The starting design is an 80-residue minibinder that lays its first and third helices against the strands and adjoining loops of a DUF3244 domain-containing protein from Bacteroidales.

Target sequence: MMCFQIYAESKPSSNKNEGQQQLIRIFTSNSNRPRCPGRHLTCMYAGDHVTIDLPESISFAEIDIKDNETSVVTGVITYSDPTMYFESLSGSYDIFVITHSLDGTEQQYTATLNF

Starting binder sequence: SSEEERRAVFDIVAAEFTAYLMRLGRRYGLPDEMRRRPAEVVEESRGGSVDTLLDRLKALQRRFRRKGRLLRLLRRLRRQ

Structure prediction before any mutation:
Amino acid sequence: MMCFQIYAESKPSSNKNEGQQQLIRIFTSNSNRPRCPGRHLTCMYAGDHVTIDLPESISFAEIDIKDNETSVVTGVITYSDPTMYFESLSGSYDIFVITHSLDGTEQQYTATLNF
Amino acid sequence: SSEEERRAVFDIVAAEFTAYLMRLGRRYGLPDEMRRRPAEVVEESRGGSVDTLLDRLKALQRRFRRKGRLLRLLRRLRRQ
Repeated sequence: MMCFQIYAESKPSSNKNEGQQQLIRIFTSNSNRPRCPGRHLTCMYAGDHVTIDLPESISFAEIDIKDNETSVVTGVITYSDPTMYFESLSGSYDIFVITHSLDGTEQQYTATLNF
Repeated sequence: SSEEERRAVFDIVAAEFTAYLMRLGRRYGLPDEMRRRPAEVVEESRGGSVDTLLDRLKALQRRFRRKGRLLRLLRRLRRQ
């Protein structure tokens, strides 16, 4: 009897080309002190761009948007220029974000975006 | 000490962004001259602000991405 729970939660159906999505932290490189609880990031998006509300402590972030396991858009944003533009997308994609703090800490976030 | 703090932050950002660009260059199979550019940009930016370094490395990332797309296209054409 094996029940694998992948992620069974079906998303509410909304056919919007723009939206807002909370990014979920899945990794942090700093293991010395887990004092910063899951600071979440908010991704605002539309068909041709994403904007992420980076805190001031982040120098830059890598962004990778994937169709399944295939990368379709890659880029970088900074605290002062937090929007990445690209050729219009439609449908469901996974976004992966790696933030790089001014102190050298790396954190990885992910979410599903519905363009 | 403020200058010392600025230099420390600069070095961290430079090292992390350079590591990212090296990964991207390997993924795209970029030529050696481009793979040397991140270190050159860091040295050209030394003594300046971290924001200026970031702007220059972002511009370099765009060049890496465009070259990578060109190389992928050329590989496709050779299959014909």

Along the first helix, Val9 and Ile12 rest on the target's loop residues Leu102 and Asp103. The binder's Glu16, Phe17 and Tyr20 cover target Phe60, His100 and Val76, and its Arg23 pairs with target Glu62. From the third helix, Leu54 meets target Ser59, Phe60 and Thr78, Lys58 pairs with target Asp81, and Gln61 lies on target Val76. All structures and binding effects described here come from computed models of the complex, not from measurement. Each mutant is built on and compared with the reference, the best design up to that point.

The mutant p.Ile12Asn/p.Glu16Asp/p.Arg27Lys outperforms the starting design in silico. Where Ile12 only leaned on target Asp103, Asn12 hydrogen-bonds to the backbone of Leu102 and Asp103 and touches Gly104. The shorter Asp16 still sits against target Phe60 and His100, giving up a hydrogen bond to the histidine but escaping the like charge of target Glu106. Binder position 27 stays peripheral, and Gln61 loosens its contact with target Val76. Better loop bonding and reduced repulsion may both contribute, and all three mutations enter the reference.

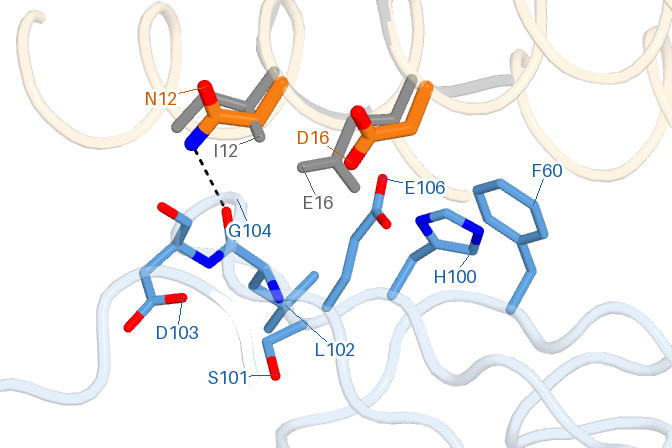
The p.Ile12Asn/p.Glu16Asp mutations beside target Phe60, His100 and the Leu102 loop, with old side chains in gray, new ones in orange and target residues in blue. The close-ups each come from a single predicted structure, whose polar contacts are dashed; only those that persist from model to model count as bonds in the text.

For p.Asn12Tyr/p.Phe17Leu/p.Arg62Asn, the result is a large predicted loss, with no reliable placement of the binder. Tyrosine removes the amide that bonded to the target loop, and leucine replaces the ring that covered target Phe60 and Val76. Either seems a likelier cause than the change at binder Arg62, which had no stable contact.

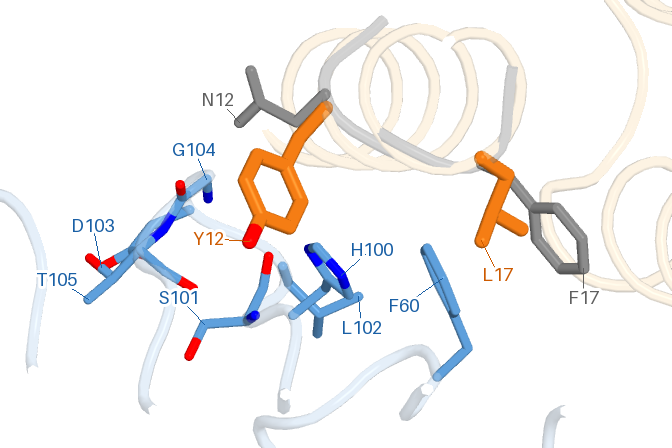
The p.Asn12Tyr/p.Phe17Leu mutations overlaid on the reference pose, near target Phe60, Leu102 and Asp103.

The p.Asn12Ile/p.Lys58Ser mutant is level with the reference and is not retained. Ile12 returns to simple contact with target Asp103, while Ser58 loses the salt bridge to Asp81 and only grazes Thr78. Elsewhere, binder Gln61 settles on target Gly75 and Val76, and binder Arg65 bonds to the backbone of target Tyr85. These new contacts may offset the lost ones.

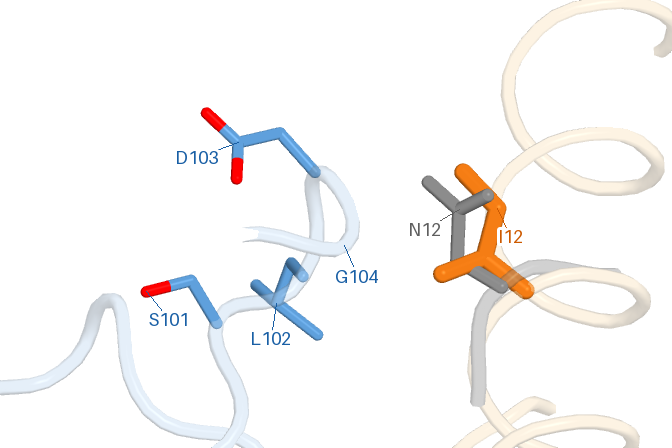
The p.Asn12Ile mutation beside target Leu102, Asp103 and Gly104.

The calculation strongly disfavors p.Asp16Phe/p.Arg65Lys, and yields no trustworthy complex. Binder Arg65 only skimmed target Thr74, and lysine preserves its charge. Suspicion therefore falls on Phe16, which may be too bulky for the space aspartate occupied against target Phe60 and His100.

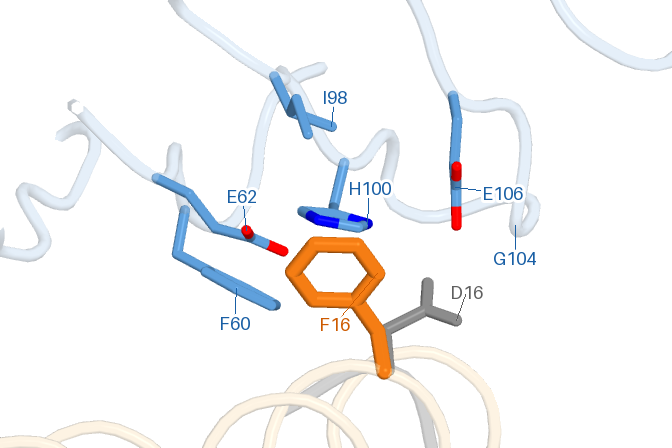
The p.Asp16Phe mutation overlaid on the reference pose, near target Phe60, His100 and Glu106.

With p.Val9Glu/p.Met22Arg there is a predicted gain. Glu9 lies against target Leu102 as valine did, presumably through the aliphatic part of its side chain, and neither methionine nor arginine at binder position 22 holds a contact with the target. The contacts do not explain the improvement. Both mutations are carried forward into the reference.

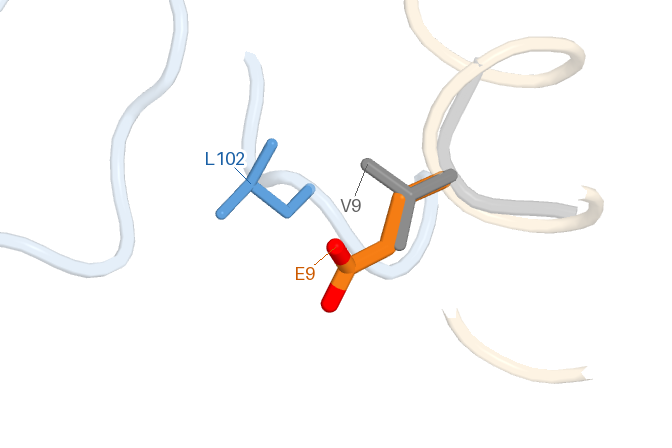
The p.Val9Glu mutation beside target Leu102.

The mutant p.Leu54His/p.Gln61Leu underperforms badly in silico, and its position on the target is uncertain. Binder Leu54 supplied a nonpolar surface to target Ser59 and Phe60, which a flat, polar imidazole may reproduce poorly. Binder Gln61 only brushed target Gly75 and Val76, although a cost from leucine there cannot be excluded.

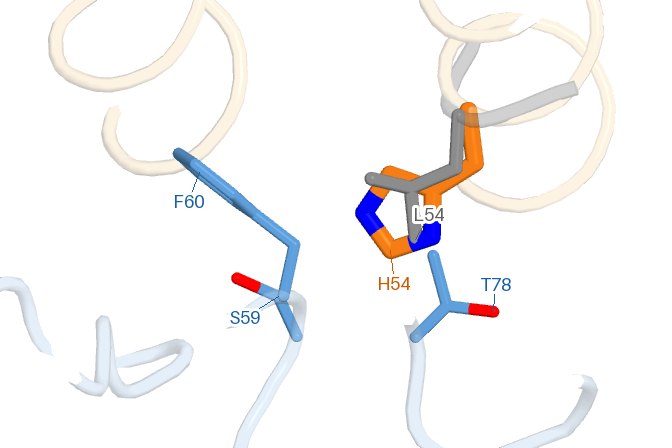
The p.Leu54His mutation overlaid on the reference pose, near target Ser59, Phe60 and Thr78.

A large predicted loss also follows p.Glu9Pro/p.Phe17Met/p.Lys58Glu, for which no dependable pose emerges. Each mutation carries a risk. Proline can distort the first helix near target Leu102, methionine lacks the ring that lay on target Phe60 and Val76, and Glu58 brings a negative charge to a position that paired with target Asp81.

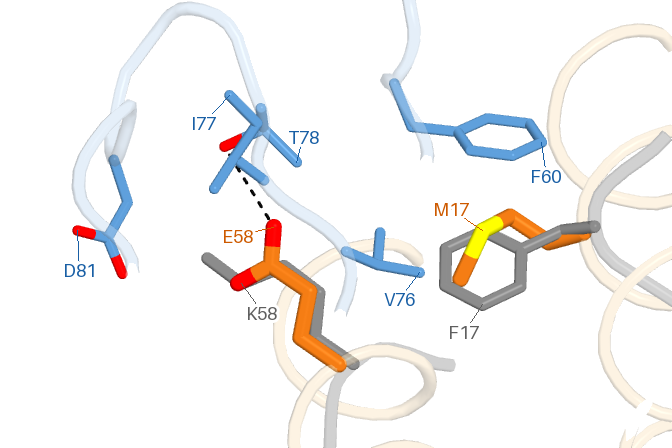
The p.Phe17Met/p.Lys58Glu mutations with target Phe60, Val76, Thr78 and Asp81.

The pair p.Asp16Asn/p.Lys58Arg is heavily disfavored and cannot be placed with confidence. Asparagine keeps the size of aspartate beside target Phe60 and His100, and arginine keeps the positive charge that faced target Asp81. The former contacts offer no clear reason why such conservative changes cost so much.

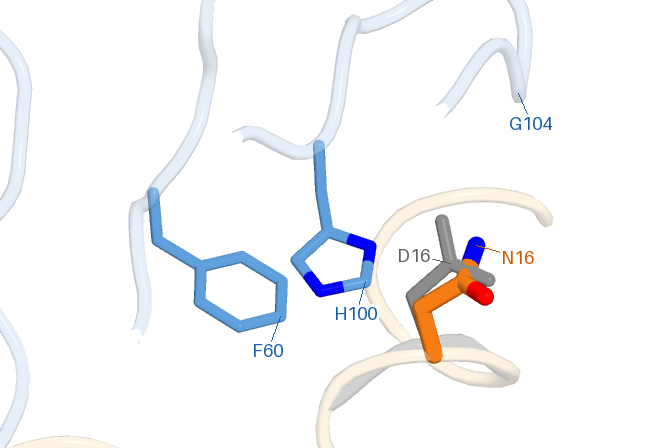
The p.Asp16Asn mutation overlaid on the reference pose, near target Phe60, His100 and Gly104.

In silico, p.Glu9Tyr/p.Tyr28Asn falls far below the reference. Tyr9 retains the contact with target Leu102, and Asn28 gives up only a faint touch on target Thr74. These small differences do not account for the result, and an effect on the binder's own fold is possible.

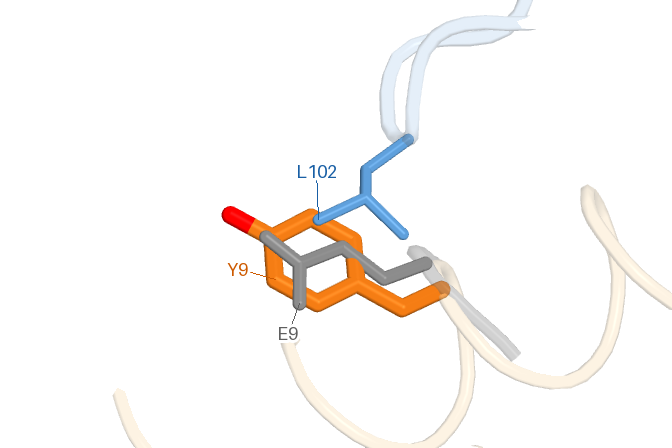
The p.Glu9Tyr mutation beside target Leu102.

The calculation is essentially indifferent to p.Val13Ala/p.Asp16Ser/p.Arg65Tyr, so the reference stands. Ser16 meets target Phe60 and His100 as aspartate did, suggesting that a negative charge is not essential there. Ala13 sheds a marginal contact with target Leu102, Tyr65 rests more fully on target Thr74, and binder Lys58 leaves target Thr78.

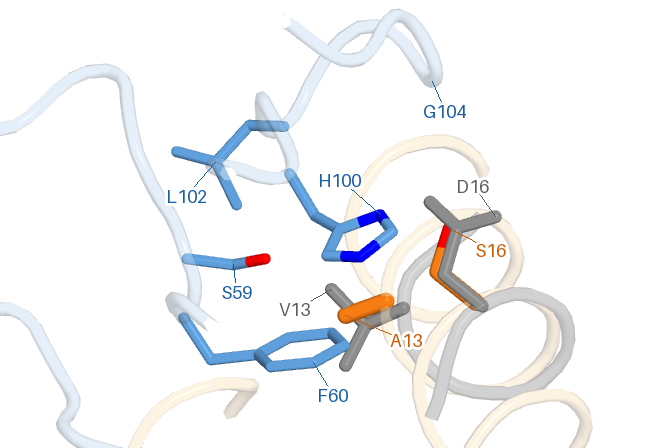
The p.Val13Ala/p.Asp16Ser mutations beside target Ser59, Phe60, His100 and Leu102.

Introducing p.Asn12Arg/p.Leu54Ser produces a large predicted loss. Arg12 keeps a backbone hydrogen bond to target Leu102 but not to Asp103, and Ser54 leaves target Ser59 and Phe60 for Thr78. Binder Val13 now lies on target Ser59, and binder Asp55 bonds to target Thr78 and Ser80. These additions apparently cannot make up for the weaker loop bonding and the missing leucine.

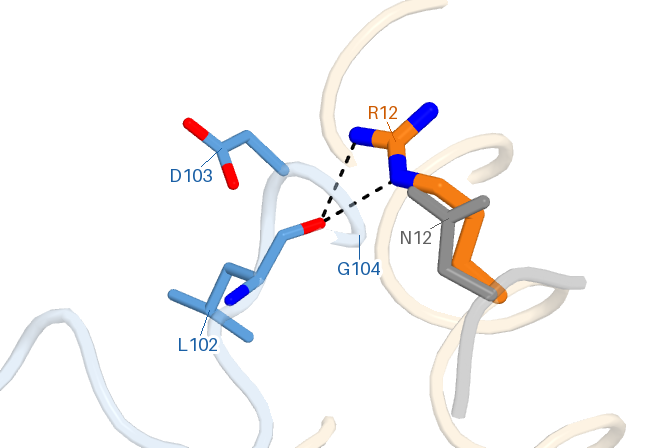
The p.Asn12Arg mutation beside target Leu102, Asp103 and Gly104.

The p.Tyr20Pro/p.Arg23His mutant underperforms by a wide margin and has no credible docked arrangement. It removes both the ring that lay across target Glu62 and Val76 and the salt bridge to Glu62. Proline, lacking a backbone amide hydrogen, may also break the helix in the middle of the binding face.

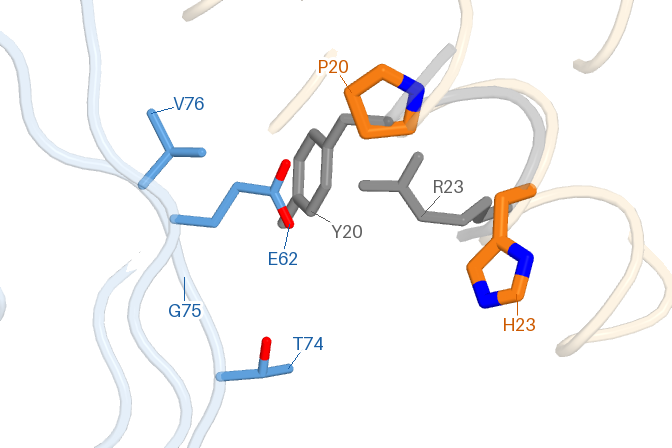
The p.Tyr20Pro/p.Arg23His mutations overlaid on the reference pose, near target Glu62 and Val76.

For p.Phe17Tyr/p.Arg65Met the calculation returns a predicted loss. Tyr17 still covers target Phe60 and Val76, and Met65 makes closer contact with target Thr74 than arginine did. One plausible cost is a hydroxyl placed on a nonpolar patch, though the methionine's share is unknown.

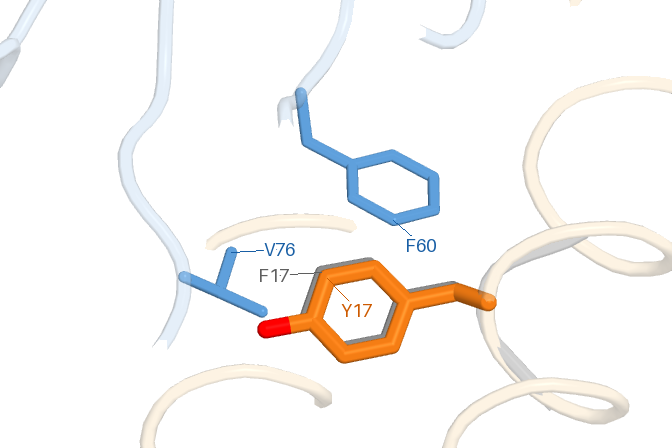
The p.Phe17Tyr mutation against target Phe60 and Val76.

The combination p.Phe17Tyr/p.Leu54Gln/p.Gln61Glu is strongly disfavored, leaving the binding mode unresolved. Both Phe17 and Leu54 of the binder touched target Phe60, and making them more polar together probably undermines that hydrophobic cluster. Glu61 also adds a charge near target Val76.

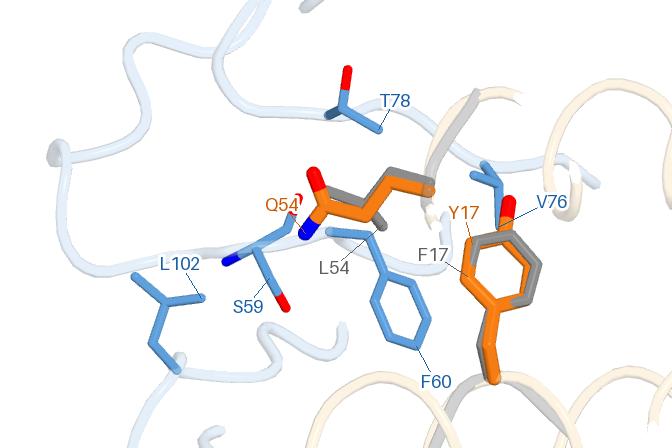
The p.Phe17Tyr/p.Leu54Gln mutations overlaid on the reference pose, near target Ser59, Phe60 and Val76.

With p.Val13Asn/p.Tyr20Lys/p.Lys27Arg, the predicted loss is large and no convincing complex forms. Lys20 could in principle pair with target Glu62, but it lacks the broad ring that also covered Val76. Asn13 adds polarity at the edge of target Phe60 and Leu102, while Arg27 merely restores the starting residue.

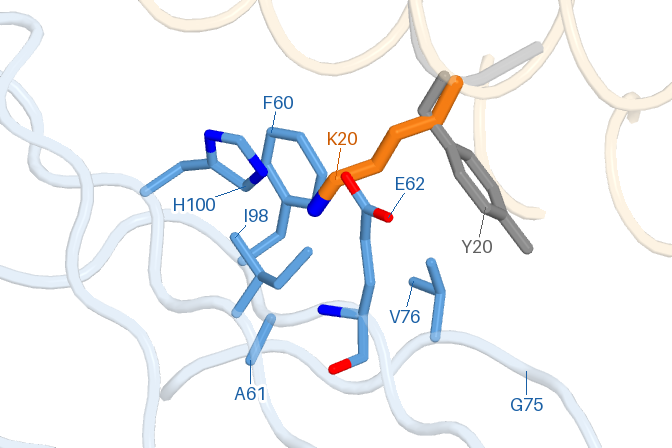
The p.Tyr20Lys mutation overlaid on the reference pose, near target Glu62 and Val76.

The mutant p.Phe17Trp/p.Lys27Glu/p.Lys58Arg greatly underperforms in silico, again without a secure pose. Tryptophan may overfill the site on target Phe60 and Val76, and Glu27 reverses a charge near target Ser71 and Thr74. Arg58 has now appeared in two heavily disfavored mutants, so it may fit poorly by target Thr78 and Asp81, but neither mutant isolates it.

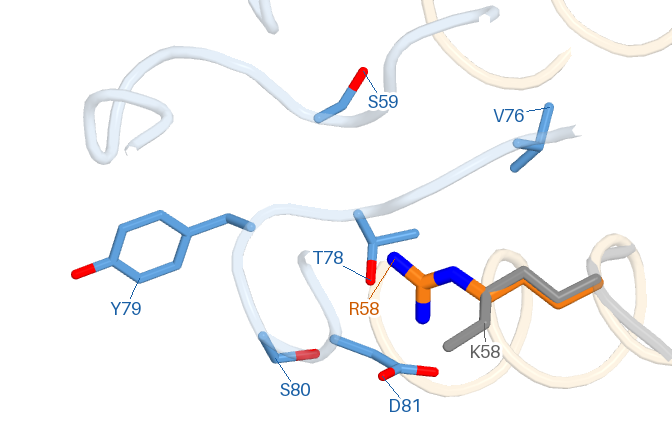
The p.Lys58Arg mutation overlaid on the reference pose, near target Thr78 and Asp81.

No appreciable predicted change accompanies p.Lys27Gly/p.Gln61His, and the reference is kept. Gly27 abandons faint contacts with target Ser71 and Thr74, while His61 sits on target Val76, which glutamine only grazed. Both positions appear to have some latitude.

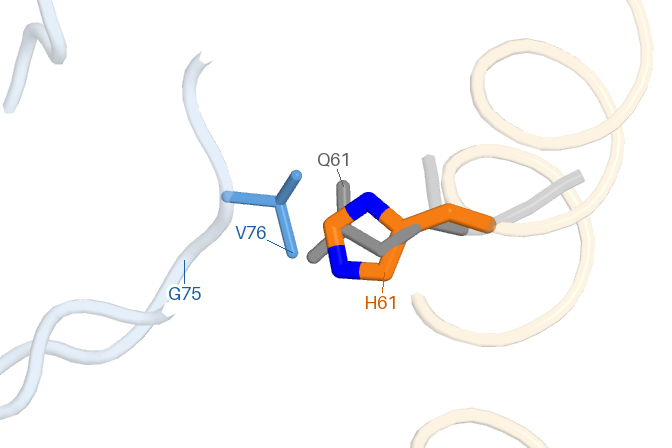
The p.Gln61His mutation beside target Gly75 and Val76.

The calculation weighs heavily against p.Arg23Asn/p.Leu54Thr/p.Arg65Tyr. Asn23 loses the salt bridge to target Glu62, and Thr54 leaves Phe60, only skimming Ser59 and Thr78, although binder Val13 gains contact with target Ser59. Tyr65 remains marginal at target Thr74 and was tolerated earlier, which points to the other two mutations.

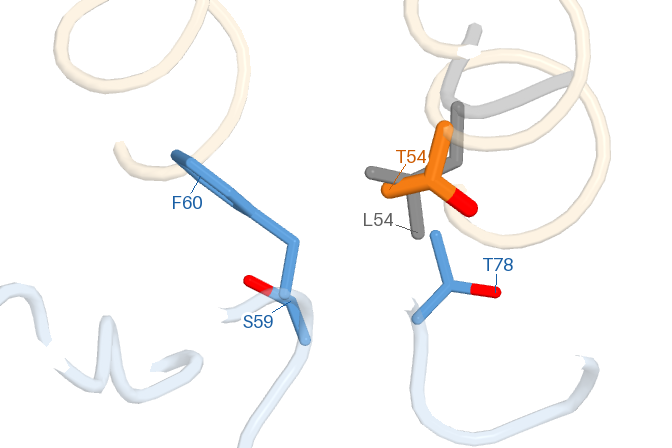
The p.Leu54Thr mutation beside target Ser59, Phe60 and Thr78.

The best design overall is p.Val9Glu/p.Ile12Asn/p.Glu16Asp/p.Met22Arg/p.Arg27Lys, which far outperforms the starting design in silico and has a confidently predicted interface.

Final binder sequence: SSEEERRAEFDNVAADFTAYLRRLGRKYGLPDEMRRRPAEVVEESRGGSVDTLLDRLKALQRRFRRKGRLLRLLRRLRRQ

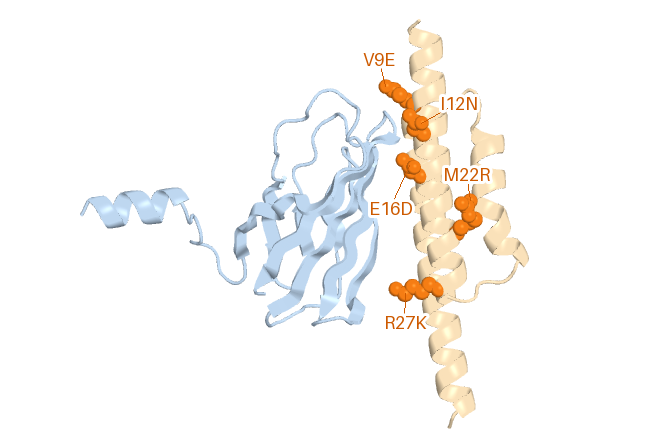
The final complex, with the target in pale blue, the binder in pale orange and the side chains that differ from the start as orange spheres.

For this target, the predictions favor a nonpolar center of binder Phe17, Tyr20 and Leu54 over target Phe60 and Val76, flanked by salt bridges from binder Arg23 to target Glu62 and binder Lys58 to target Asp81. Every mutant altering position 17, 20, 23 or 54 is disfavored, whereas loss of the Lys58 bridge is tolerated in a mutant that gains contacts elsewhere. Toward the target loop, they favor Glu9 on Leu102, Asn12 bonding to the backbone (with isoleucine also workable), and a small residue at binder position 16 against Phe60 and His100, specifically aspartate or serine, since the asparagine mutant fares poorly.

The calculations argue against proline in the first helix, bulk at binder position 16, polar replacements for Leu54, and glutamate or arginine at position 58. Binder positions 27, 61 and 65 look more permissive. Because no mutation is tested alone, each of these preferences is an inference from combinations.